Scientist: The target is a tail protein from a viral metagenome, possibly just one domain of it: MSFDKKQITDFTERILKRSGMYSHEALDQMLKTLAQESHFGTYLYQRGGGPAKGPWQVEVGNEKDIWKNYLTGQSELVAAIKEITGVTGPNPDALEGDLRYNLIMARITYRRKRPRLPPVGATIEQAHYWKKHYNTFAGKGTIEEFIANSKKYLGV

The starting minibinder is: STEEEFRRVAREVFGGSSESDFEQLMKRLEVKREMGFTDEELLEVLRNGKNWEEFDEVTLEILRRKEQ

Predicted complex (target, then binder):
């Protein structure tokens, strides 16, 4: 069972806007990342254990690094995170259990990267961007999977 | 056969790789075939990808050409 496409699209757009991180490119990338990372919300954590939490599969180590090395210079974003979620520092329970916080941390994973997000609808470029900047070279997900899951859950 | 040719090229390119890496490579090539890659395009990936990152870069270049 996965998220309803319309509801999660509306939710994602709303949270991205509230946090000041919205763009059409960000919305499209985040929905496809959701499709890849948890089969559009089918699961909240890795089977058999592991550090990735929530439907966007943000790793607790990545969360800690974001707070230590990115958010210290982002007072507006920190204030938005607190306003939206109540979270003021690394919180793995919220990473798994608060969909808003999971999405925000997933979005920041991309936002801290220098290259601009690919254009809306550019699934091939988006798969490559995800592999380089989100899943990374060491991760086990593949660009082929990202493309297939985007088609399966979003129709693209 | 085409599969024997792919296995020979894959061993040459990824020589010294574990059997698990080789099986993963062959599985990924089959997924690419299902995505519409021709045998020539699959060989292009094998000839020009010296590691997994380059493998992905060549795959993307071919996909871009197919959109044209």
């Amino acid at each position: 069972m996965s998220f309803d496409k319309k509801q999660i699209t509306d939710f994602t757009e709303r949270i991205l806007k509230r946090s000041g991180m919205y763009s059409h490119e960000a919305l499209d990338q985040m929905l496809k990342t959701l499709a890849q990372e948890s089969h559009f919300g089918t699961y909240l954590y890795q089977r058999g254990g592991g550090p990735a939490k929530g439907p966007w599969q943000v790793e607790v180590g990545n969360e800690k690094d974001i707070w230590k090395n990115y958010l210290t210079g982002q007072s507006e974003l920190v204030a938005a995170i607190k306003e939206i979620t109540g979270v003021t520092g690394p919180n793995p329970d919220a990473l798994e259990g608060d969909l808003r916080y999971n999405l925000i941390m997933a979005r920041i994973t991309y936002r801290r990267k220098r290259p601009r997000l690919p254009p809306v609808g550019a699934t091939i470029e988006q798969a490559h961007y995800w592999k380089k900047h989100y899943n990374t070279f060491a991760g086990k997900g593949t660009i082929e999977e990202f493309i297939a899951n985007s088609k399966k859950y979003l129709g693209v | 056969s085409t599969e024997e040719e792919f296995r020979r090229v894959a061993r040459e390119v990824f020589g010294g790789s574990s059997e698990s890496d080789f099986e993963q490579l062959m599985k990924r090539l089959e997924v690419k075939r299902e995505m519409g890659f021709t045998d020539e395009e699959l060989l292009e990936v094998l000839r020009n990808g010296k590691n997994w990152e380059e493998f992905d870069e060549v795959t993307l270049e071919i996909l871009r050409r197919k959109e044209q």

Colleague: Every structure and change in binding here is computed, not measured.

Scientist: Would ordering D56S give me a better binder than I have now?

Colleague: No, a worse one is predicted. Asp56, on binder helix 4, rests against target Ile143, close to the like charge of Glu144. Serine removes that repulsion, yet the design has no reliable pose, so aspartate may contribute something that outweighs it.

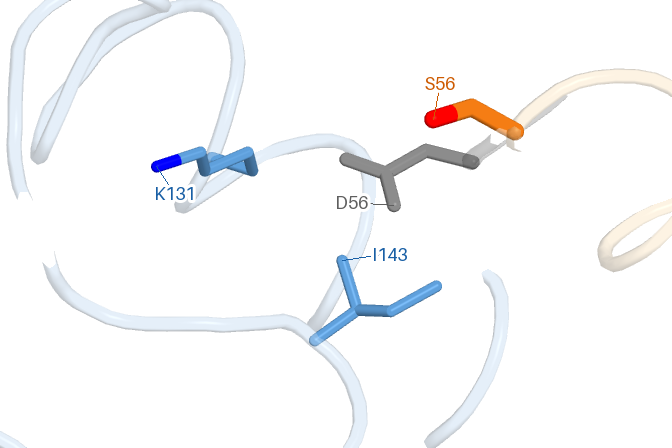
D56S overlaid on the baseline pose near target Lys131 and Ile143, with the old side chain gray, the new one orange and target residues blue. In every panel, a dashed line is a polar contact in that particular model; the description keeps to bonds found in a majority of the models.

Scientist: Does F55W do anything to binding at all?

Colleague: Not really, it's predicted to be neutral. Binder Phe55, on helix 4, only grazes target Glu144, so a larger ring may have little to gain, though its placement is uncertain.

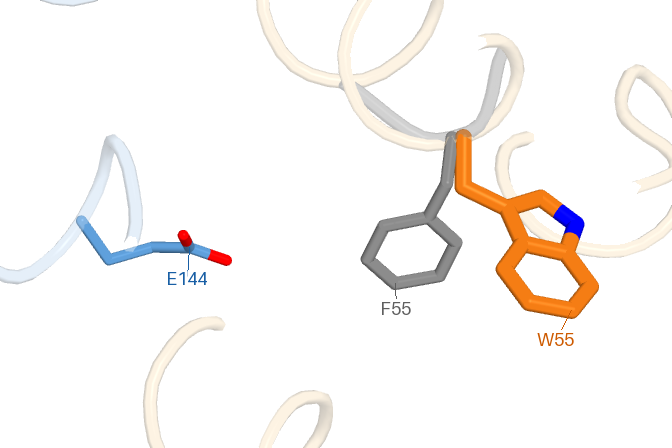
F55W beside target Glu144.

Scientist: Would L63N with E67G tighten or loosen the grip on the target?

Colleague: Loosen it, by prediction. Both helix 4 residues lean on target Ile124. Asparagine is polar and glycine has no side chain, so that hydrophobic contact probably suffers, but the pose is uncertain and I can't separate their effects.

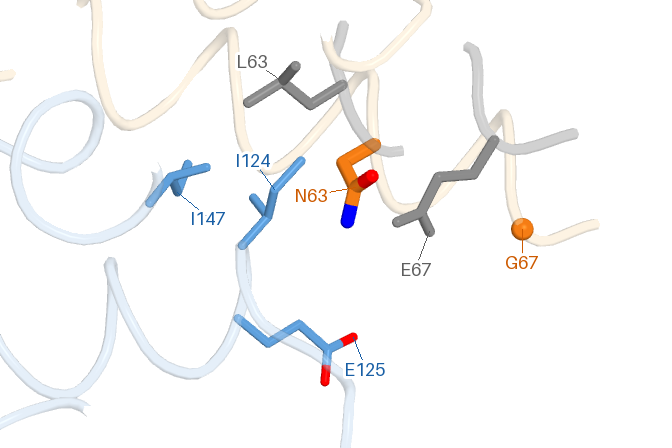
L63N and E67G with target Ile124, Glu125 and Ile147.

Scientist: True or false: K32Y with L60A would boost affinity.

Colleague: False; predicted affinity goes down. Binder Lys32, on helix 2, forms a salt bridge with target Glu144, while Leu60, on helix 4, nestles against Ile124, His128 and Ile143. The design has no dependable pose, and either the lost charge or the lost bulk could be responsible.

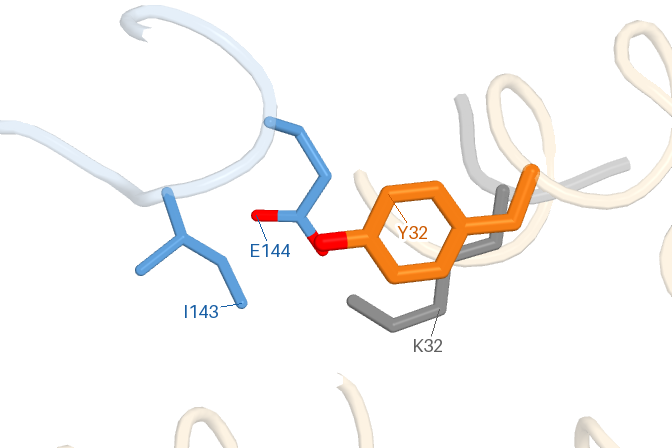
K32Y overlaid near target Ile143 and Glu144.

Scientist: Where does V31Y land relative to the baseline?

Colleague: Below it in the predictions. Binder Val31, on helix 2, touches target Glu144. A broad, rigid ring may fit poorly there, though no trustworthy pose shows this.

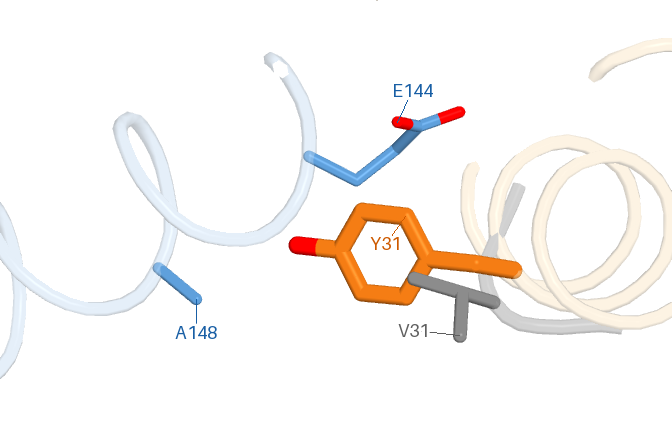
V31Y overlaid near target Glu144 and Ala148.

Scientist: Does binding survive M35K with E53W intact?

Colleague: No, it's expected to weaken. Binder Met35, on helix 2, lies against target Glu144 and Ile147, whereas Glu53, on helix 4, only brushes Lys132. Neither replacement can be placed with confidence, and either could carry the cost.

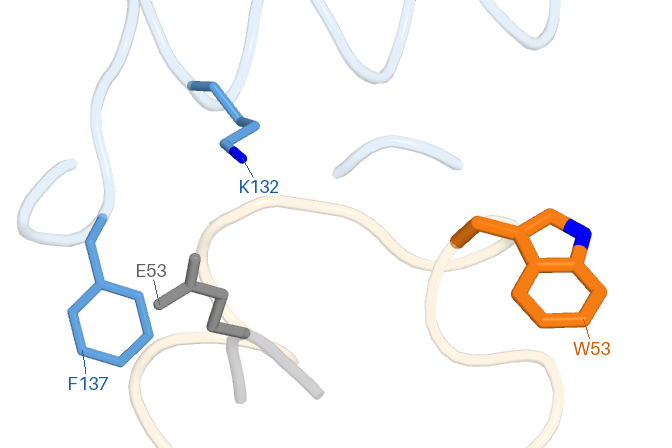
E53W overlaid near target Lys132 and Phe137.

Scientist: Would L63Y give me a better binder?

Colleague: No, an equivalent one is predicted. Tyrosine may cover target Ile124 much as leucine does, but its pose is unresolved. We still have the starting design as the baseline.

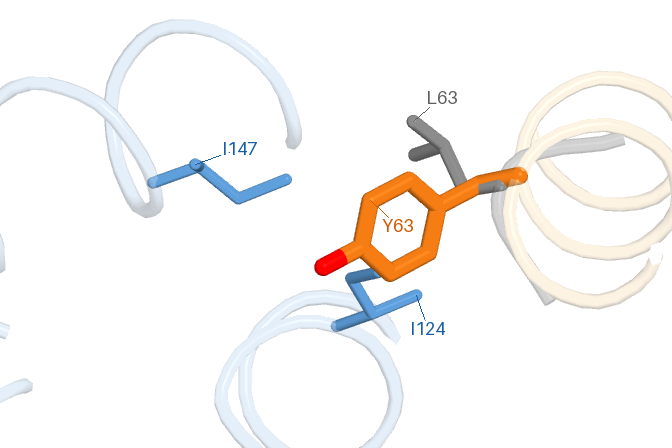
L63Y overlaid near target Ile124 and Ile147.

Scientist: Does L60V do anything to binding?

Colleague: Yes, it strengthens predicted binding and becomes the baseline. Valine keeps leucine's contacts with target Ile124 and His128 but loses Ile143. The contacts don't explain the gain; perhaps a compact hydrophobic side chain lets the helix seat more comfortably.

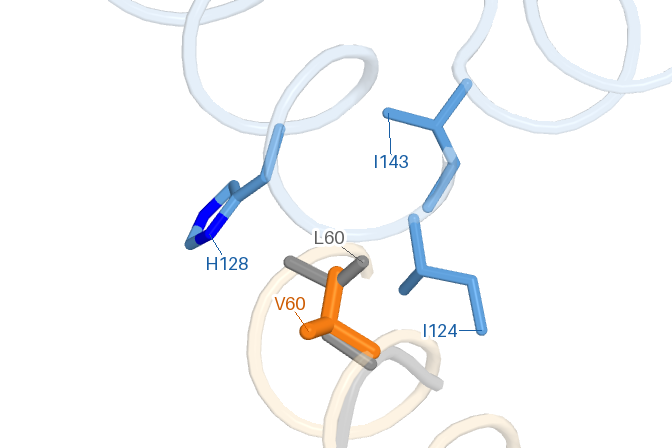
L60V with target Ile124, His128 and Ile143.

Scientist: Would M35K alone tighten or loosen the grip?

Colleague: Loosen it greatly, the predictions say. Binder Met35 touches target Glu144 in this baseline, so lysine might seem a natural partner, but no convincing pose emerges. I infer that the spot needs nonpolar packing more than a charge.

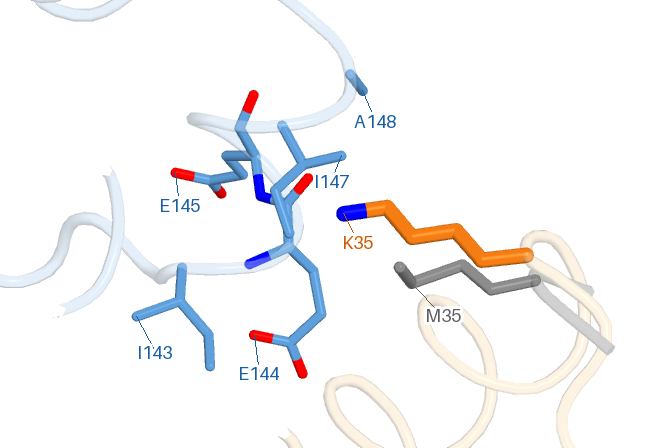
M35K overlaid near target Ile143, Glu144 and Ile147.

Scientist: True or false: T2D with Q24F would boost affinity.

Colleague: True, predicted affinity goes up, and both mutations enter the baseline. Binder position 2, on helix 1, has no steady target contact before or after. Gln24, on helix 2, has none either, but phenylalanine reaches Thr142 in a target loop. Meanwhile, binder Lys32 stops pressing against Glu144 while keeping its salt bridge. The ring plausibly extends the interface, but neither mutation is tested alone.

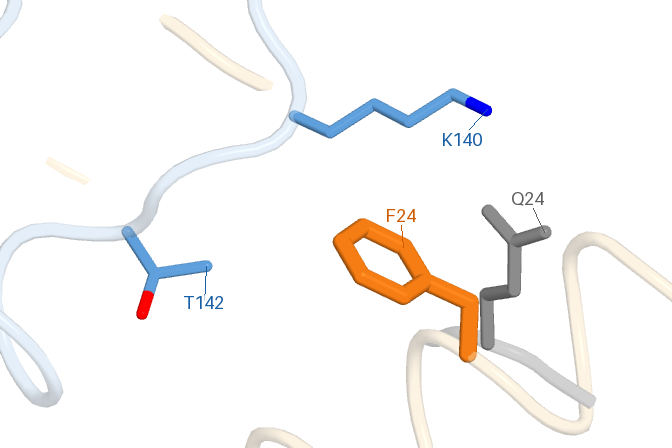
Q24F with target Lys140 and Thr142.

Scientist: Where does D56L land against the baseline?

Colleague: Far below it in predicted binding, with no reliable pose. Leucine looks suited to target Ile143 and removes the like charge near Glu144. Since serine also loses ground, aspartate's shape or charge may matter, but its contacts don't say why.

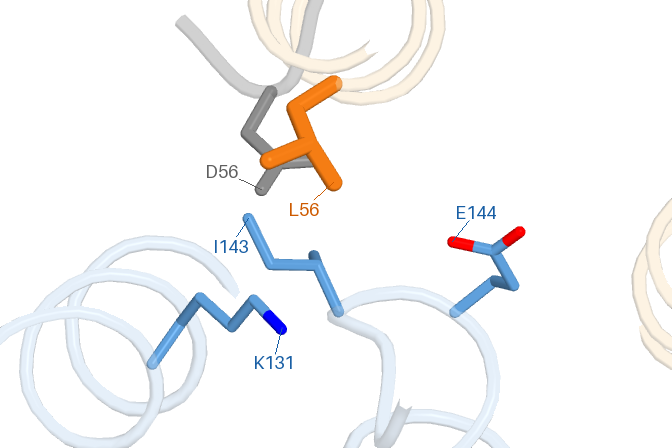
D56L with target Lys131, Ile143 and Glu144.

Scientist: Does binding survive R28Q with V60P intact?

Colleague: No, it's predicted to weaken sharply. Binder Arg28, on helix 2, lies along target Thr142 and forms a salt bridge with Glu144, which neutral glutamine cannot do. Proline replaces the valine touching Ile124 and His128. The pose is uncertain, and either mutation could be at fault.

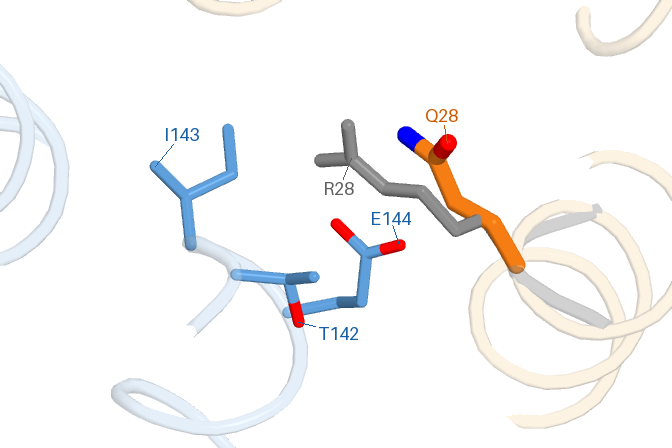
R28Q overlaid near target Thr142, Ile143 and Glu144.

Scientist: Would V60P alone give me a better binder?

Colleague: No, a far worse one is predicted, again without a settled pose. Proline lacks the backbone hydrogen a helix needs, so it probably distorts helix 4 where it meets target Ile124 and His128. That could account for the previous result without any effect from R28Q.

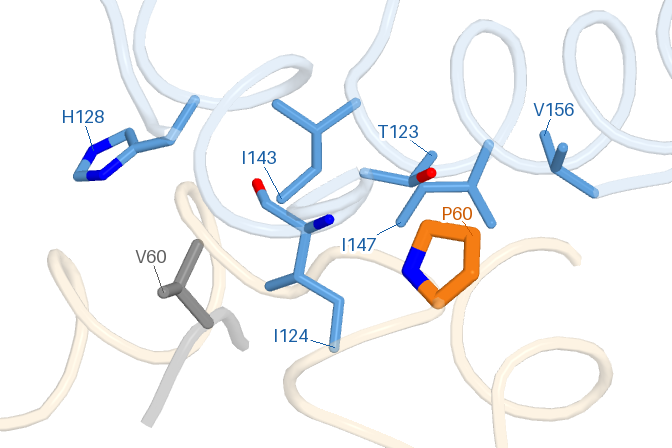
V60P overlaid near target Ile124, His128 and Ile143.

Scientist: Does R28I with V60G do anything to binding?

Colleague: Yes, it greatly weakens predicted binding, and the pose is doubtful. Isoleucine cannot replace arginine's salt bridge to target Glu144. Glycine offers Ile124 and His128 no side chain and tends to destabilize helices. Either could be enough.

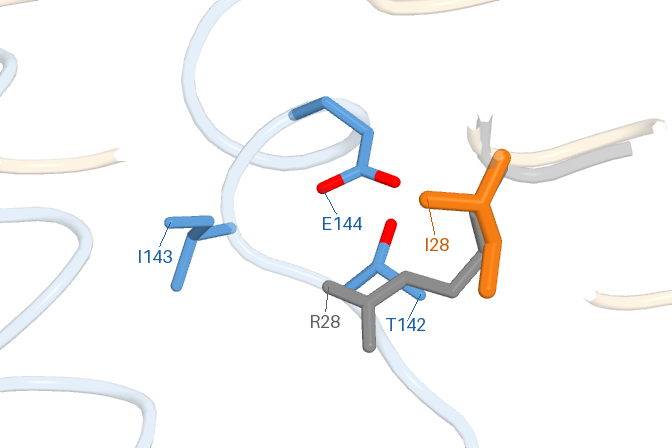
R28I overlaid near target Thr142, Ile143 and Glu144.

Scientist: Would V31K tighten or loosen the grip?

Colleague: Neither, by prediction, so the baseline stays. Lysine touches target Glu144 as valine does, without a salt bridge, and binder Lys32 regains its packing there. Perhaps a flexible chain fits where tyrosine's ring struggles.

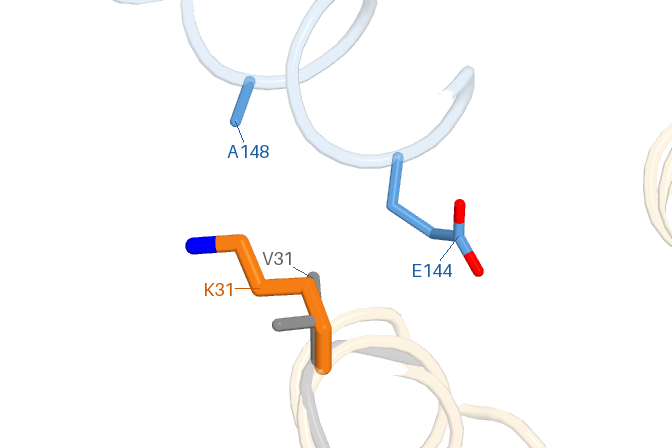
V31K with target Glu144 and Ala148.

Scientist: True or false: L63V would boost affinity.

Colleague: False; predicted affinity falls steeply, and the pose is unreliable. Valine may be too short to cover target Ile124 from here. That would fit tyrosine being tolerated and the design containing asparagine doing worse.

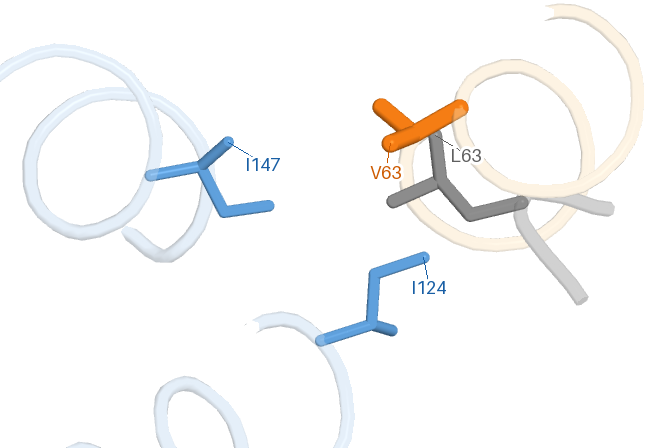
L63V with target Ile124 and Ile147.

Scientist: Where does K32L land relative to the baseline?

Colleague: Above it in the predictions, making it the new baseline. Leucine trades lysine's salt bridge for close contact with target Glu144. Elsewhere on the binder, Val60 gains Ile143 and Met35 loses Ile147. Arg28 already pairs with Glu144, so covering the glutamate's carbon chain may be worth more than another charge. The earlier tyrosine came with L60A, so it can't tell us whether a ring would serve.

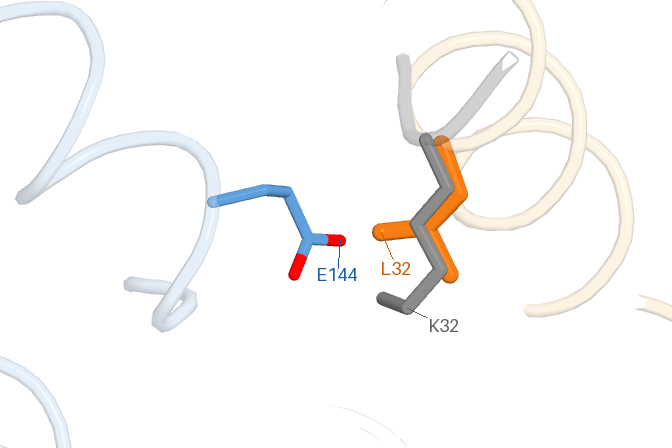
K32L beside target Glu144.

Scientist: Does binding survive E3D with R28T intact?

Colleague: No, a large drop is predicted, with no dependable pose. Binder Glu3, on helix 1, has no steady target contact, while Arg28 engages Thr142 and Glu144. I suspect the short, uncharged threonine, though the mutations aren't separated.

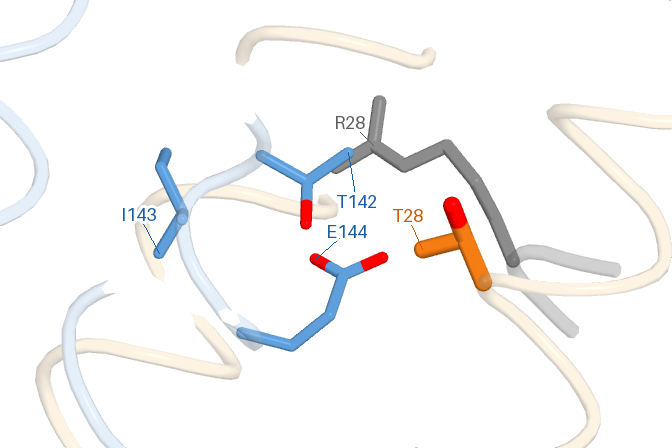
R28T overlaid near target Thr142, Ile143 and Glu144.

Scientist: With Leu32 in place, would V31K give me a better binder?

Colleague: No, an equivalent one is predicted, and it isn't kept. Lysine again touches target Glu144 without a salt bridge. Binder Met35 recovers its contact with Ile147, to no evident benefit.

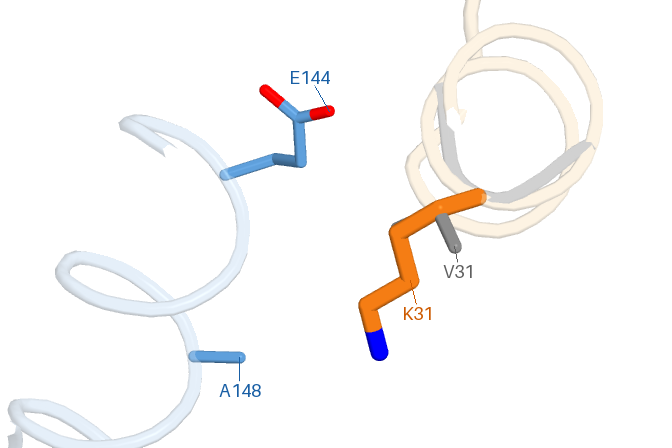
V31K with target Glu144 and Ala148.

Scientist: Which design is best overall?

Colleague: The one carrying T2D, Q24F, K32L and L60V. It has a confidently modelled interface and is predicted to bind far better than the start: SDEEEFRRVAREVFGGSSESDFEFLMKRLEVLREMGFTDEELLEVLRNGKNWEEFDEVTVEILRRKEQ

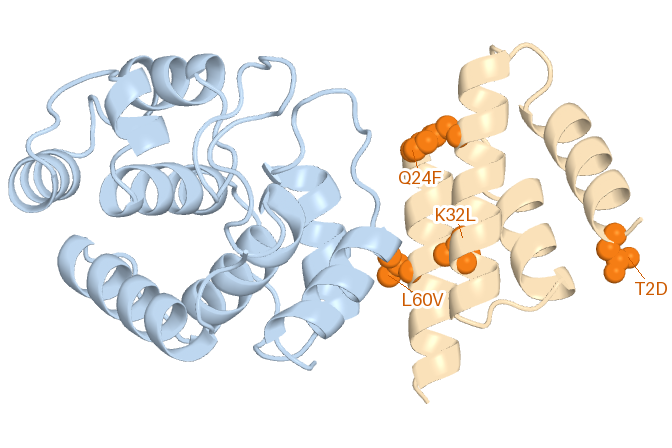
The whole final complex, with the target pale blue, the binder pale orange and side chains that differ from the start as orange spheres.

Scientist: So what does this target want from a binder?

Colleague: The predictions favor two helices with well-fitted nonpolar contacts and selected salt bridges. On binder helix 2, Val31, Leu32 and Met35 surround target Glu144, and Arg28 pairs with its charge while touching Thr142. Phe24 covers the loop residues Lys140 and Thr142. Keep both Arg28 and Phe24, remembering that neither position is changed in isolation.

On helix 4, they favor a compact hydrophobic residue at 60, facing target Ile124, His128 and Ile143, and a longer one, leucine or tyrosine, at 63 by Ile124. Asp56 is preferred against Ile143, despite the nearby negative charge. Arg64 pairs with target Glu125 and Glu67 touches Ile124, though their individual value is untested.

They argue against proline at 60, valine at 63, serine or leucine at 56, and tyrosine at 31. Nor does lysine pay simply for being near target Glu144: in predicted binding it is neutral at 31, inferior to leucine at 32 and very costly at 35.